The target was the gamma-glutamylcyclotransferase YkqA from Pseudomonadota: MTADDLLHGEHFTYFAYGSCMNLASLSASLRCDAAPYFEGAARLDGYRLAFNYASLNEPVCCANIEPAAGAIVEGALYRLPMRMLDALERREGVHLGRYVRCAVEVRGTGRLRMHALTYRGAVTLDCEAAPSARYRDLLVRGLADAGVSAAYRDRTVAYMAGLRDRPPEMQ

The starting design was a 73-residue minibinder: GKKKKPGESNAEWVERMMDLPPEESKQFFEKLKKNPKVSPEAKKHIDKLLDPEIGLKAANKAEKALVKALDKQ

The site combined target strand residues, including His11, Glu39, Leu77, Glu105, Arg107, Met114 and His115, with neighboring loops, notably the stretch from Gly108 to Arg113. The binder reached it with its first, second and fourth helices and a loop. Every structure and outcome described here was computed, and none was measured. Each round mutated the best design so far, the baseline, and was compared with it.

Round one tried E53H, and the modelled interaction got weaker. The binder's Glu53, in the loop, had rested against target Gly9 and Glu10 and hydrogen-bonded to His11 and the backbone of Glu10 and His11. With histidine, the model could not place the binder reliably. An imidazole ring probably cannot match a carboxylate at accepting these hydrogen bonds.

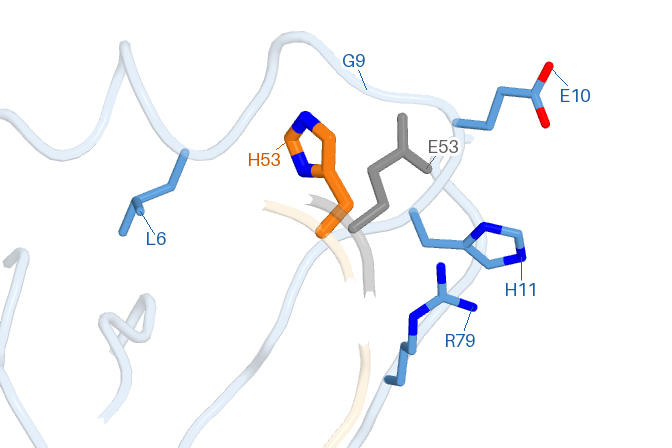
E53H near target Gly9, Glu10, His11 and Arg79, with the old side chain in gray, the new one in orange and target residues in blue. Each close-up shows one of several predicted models, with close polar atoms joined by dashes; the text counts only contacts that most of the models share.

Round two, L49R + E53M, was predicted to be harmful. Binder Leu49, in the third helix, had made no consistent contact with the target, while methionine removed the carboxylate at 53. No dependable complex emerged. Losing Glu53's hydrogen bonds would fit the previous round, but the arginine may have contributed too.

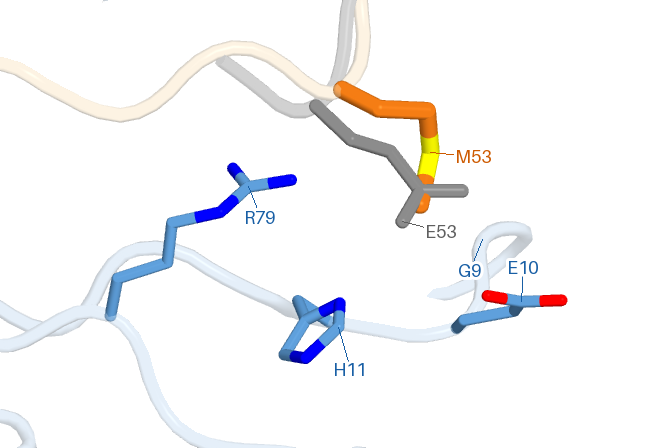
E53M beside target Gly9, Glu10, His11 and Arg79.

With P22N in round three, the design was less likely to bind, by the model. Binder Pro22, in the second helix, had lain against target Glu105, Arg113 and His115, and the asparagine version had no trustworthy placement. A polar amide may be a poor substitute for a compact nonpolar group here.

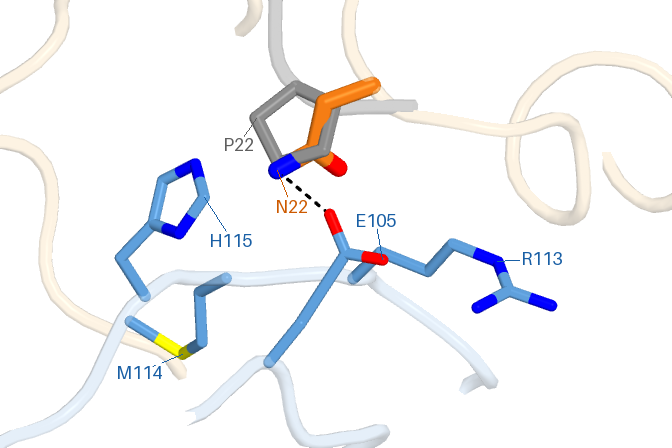
P22N with target Glu105, Arg113, Met114 and His115.

Round four brought M18V, and the modelled interaction got much stronger. In the binder's first helix, Met18 had only grazed target Arg111, Leu112 and Arg113, whereas valine settled against Arg111 and Leu112. Binder Asp19 also came to rest on Arg111, although binder Asn60 lost its hydrogen bond to the backbone of target Thr109. The shorter, less flexible side chain may have let the helix sit more snugly on this loop. M18V joined the baseline.

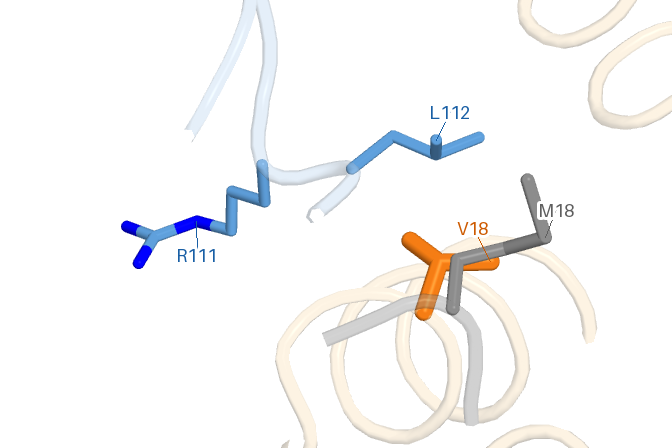
M18V next to target Arg111 and Leu112.

L56E, in round five, was predicted to be very harmful. Binder Leu56, in the fourth helix, had nestled among target Glu39, Leu77, Gly108 and Met114, with its backbone hydrogen-bonded to Glu39. Glutamate left the binder's position uncertain. In this background, putting a charge on a partly nonpolar patch, next to another acid, was plausibly too costly.

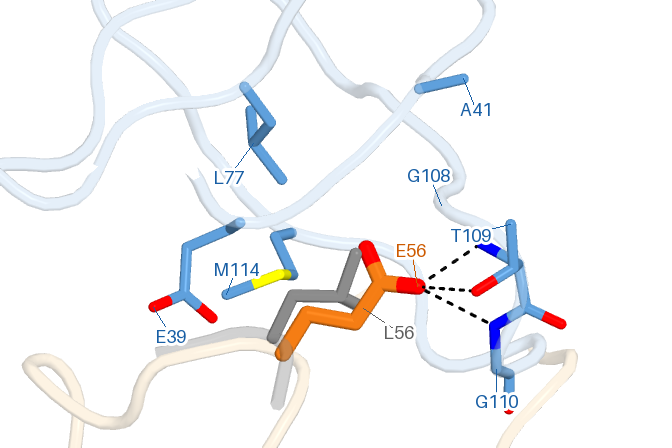
L56E among target Glu39, Leu77, Gly108, Thr109 and Met114.

Round six combined L56N + N60S, which made binding far less likely, by the model. Asparagine was shorter and more polar than Leu56, and binder Asn60 had by now been only brushing target Thr109 and Leu112. The prediction gave no reliable arrangement. Lost packing at 56 is a reasonable suspect, though the two mutations were not separated.

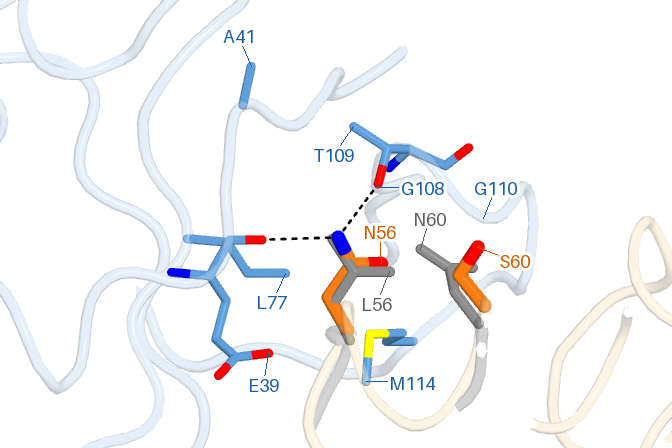
L56N + N60S, shown with target Glu39, Leu77, Gly108, Thr109 and Met114.

In round seven, P22V + L56E was predicted to be helpful. Binder Val22 kept proline's partners, added target Met114 and made a backbone hydrogen bond to target Glu105. Unlike proline, valine has a backbone NH to donate. Binder Val18 also gained a backbone-to-backbone hydrogen bond with target Arg113. Glu56 still packed on target Leu77, Gly108 and Met114, and it hydrogen-bonded to Thr109 and the backbone of Thr109 and Gly110, despite lying near the like charge of Glu39.

Since L56E alone had fared badly, Val22 probably secured a fit in which the glutamate could find polar partners. P22V was never tested alone, so whether Glu56 helped or was merely tolerated stayed open. Both were carried forward.

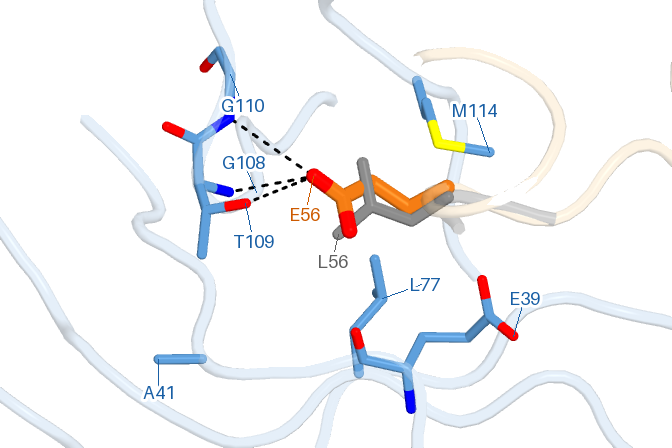
L56E with target Glu39, Leu77, Gly108, Thr109, Gly110 and Met114.

Round eight tested E23K + A65G, and the modelled interaction became much weaker. Binder Glu23, in the second helix, had hydrogen-bonded to target His115, but lysine found no lasting partner. Val18's backbone bond to target Arg113 and Glu56's packing on target Leu77 also disappeared. Binder position 65 stayed off the target either way, which pointed toward the charge reversal at 23 without isolating it.

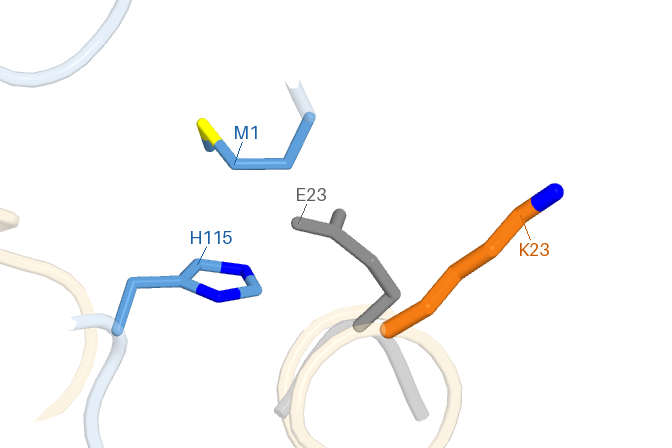
E23K near target Met1 and His115.

After S25Q in round nine, the design was more likely to bind, by the model. Binder Ser25, in the second helix, had no regular target contact, while glutamine hydrogen-bonded to the backbone of target Arg113. Its extra reach apparently outweighed the loss of Val18's packing on target Arg111. S25Q entered the baseline.

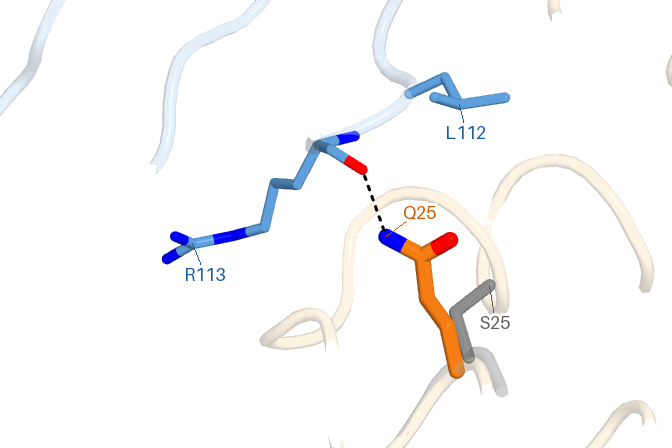
S25Q alongside target Leu112 and Arg113.

For round ten, L49K, the prediction was strongly harmful. Both leucine and lysine only skimmed target Leu112, so direct contacts explained little. Elsewhere, binder Ala59 lost its packing on Leu112, and Glu56 no longer sat close to target Glu39. Leu49 may help hold the binder's helices in place, a role that would suit neither lysine nor the earlier arginine.

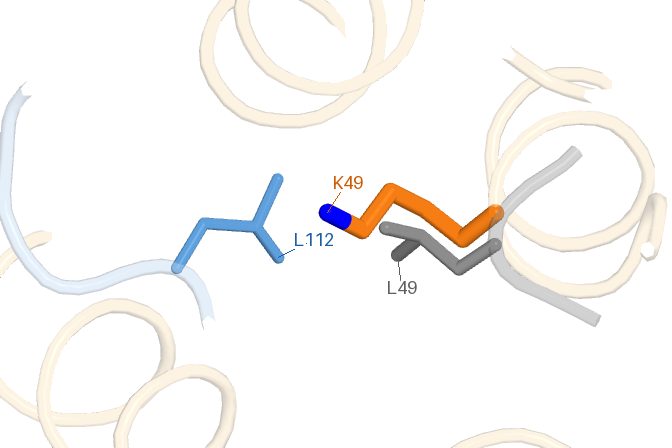
L49K near target Leu112.

Round eleven, K3E + K26N, left the modelled interaction essentially unchanged. Binder position 3, in a loop, stayed clear of the target, and asparagine at 26 gave up only a marginal contact with target Met1. The baseline was kept.

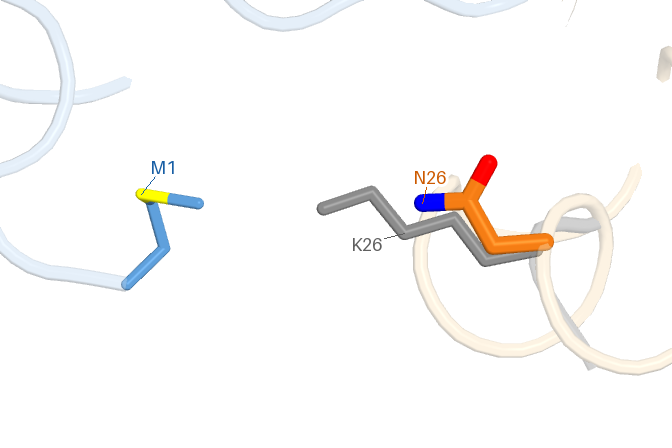
K26N with target Met1.

E63Q was predicted to be harmless in round twelve. Either side chain, on the binder's fourth helix, made only glancing contact with target Leu112, so the charge seemed unimportant. It was not adopted.

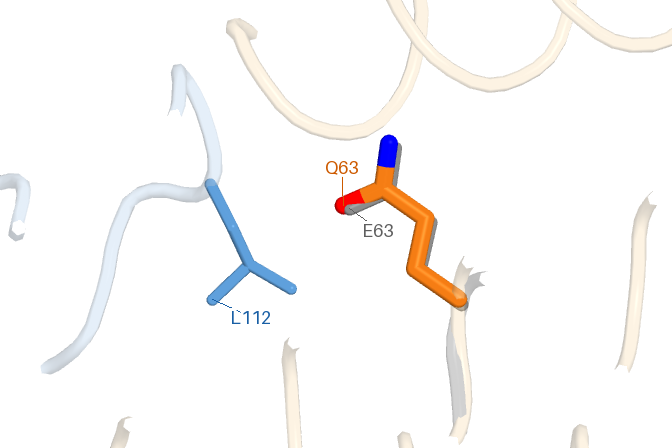
E63Q beside target Leu112.

Round thirteen took K3E alone, and the design was about as likely to bind, by the model. Neither residue engaged the target, suggesting that round eleven had not hidden two opposing effects. The baseline stood.

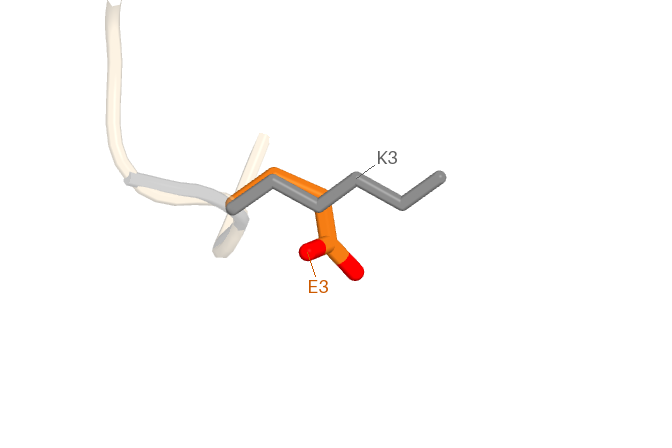
K3E, with no target residue close enough to draw.

With K33R in round fourteen, the modelled interaction held steady. The swap preserved a positive charge at a second-helix position without persistent target contact, and it was not retained.

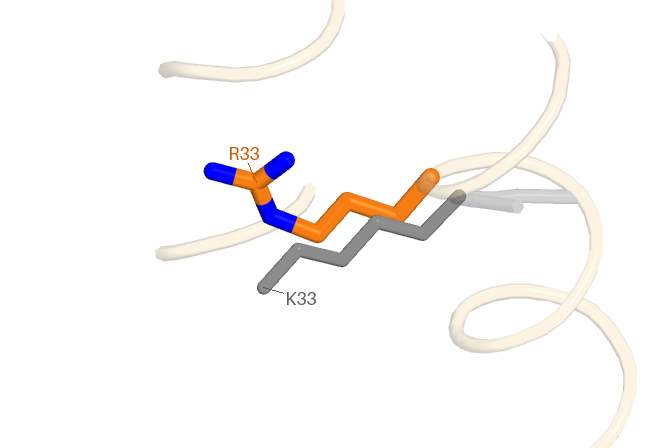
K33R, with no target residue in range.

Round fifteen, A65G, was predicted to be harmless. Glycine tends to loosen helices, but neither it nor alanine made steady contact with the target. Although the baseline had since gained Gln25, this made E23K the likelier cause of round eight's drop. Ala65 stayed.

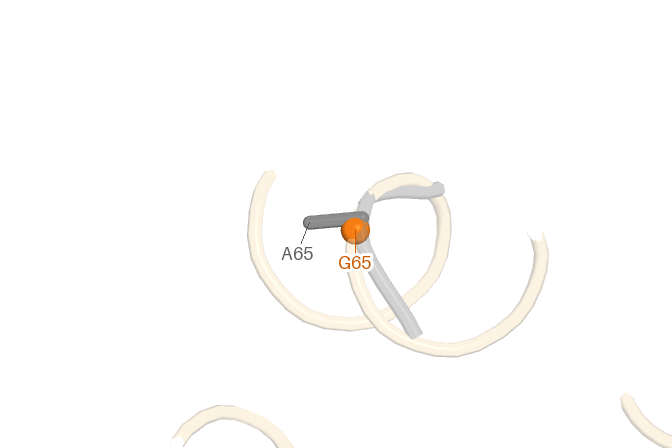
A65G, with no target residue near enough to show.

The best design came from round nine and carried M18V + P22V + S25Q + L56E: GKKKKPGESNAEWVERMVDLPVEEQKQFFEKLKKNPKVSPEAKKHIDKLLDPEIGEKAANKAEKALVKALDKQ

It was far more likely to bind than the starting design, by the model, and its interface was predicted with confidence.

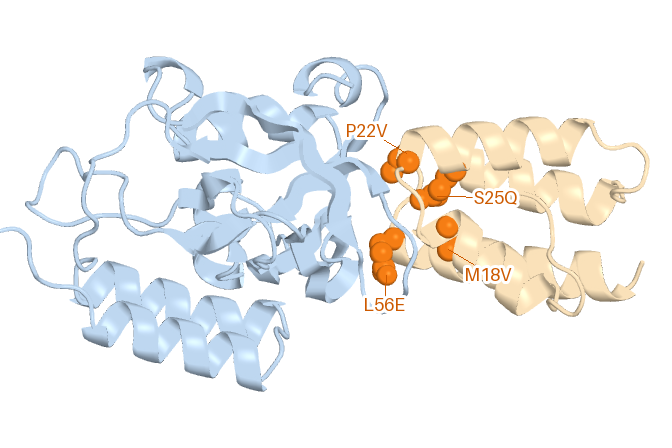
The final complex, with the target in pale blue, the binder in pale orange and side chains that differ from the start as orange spheres.

For this target, the predictions favor a close fit along the stretch from Arg111 to His115. On the binder, that means compact nonpolar side chains such as valine at 18 and 22, and a glutamine at 25 long enough to reach the backbone of target Arg113. Binder Asp19 supplies salt bridges to target Arg107 and Arg111, while Glu15 packs on Arg111 and Ala59 on Leu112. Across the site, the predictions favor glutamate at binder position 53 for the backbone of target Glu10 and His11, with binder Lys57 resting against target Glu39. Position 56 appears to need a side chain that covers target Leu77 and Met114: leucine served, and glutamate did so only alongside Val22.

The predictions argue against asparagine at binder position 22, lysine at 49, replacing Glu53, and probably a positive charge at 23 or a short polar residue at 56. Binder positions 3, 26, 33, 63 and 65 tolerated the mutations tried but offered no predicted gain.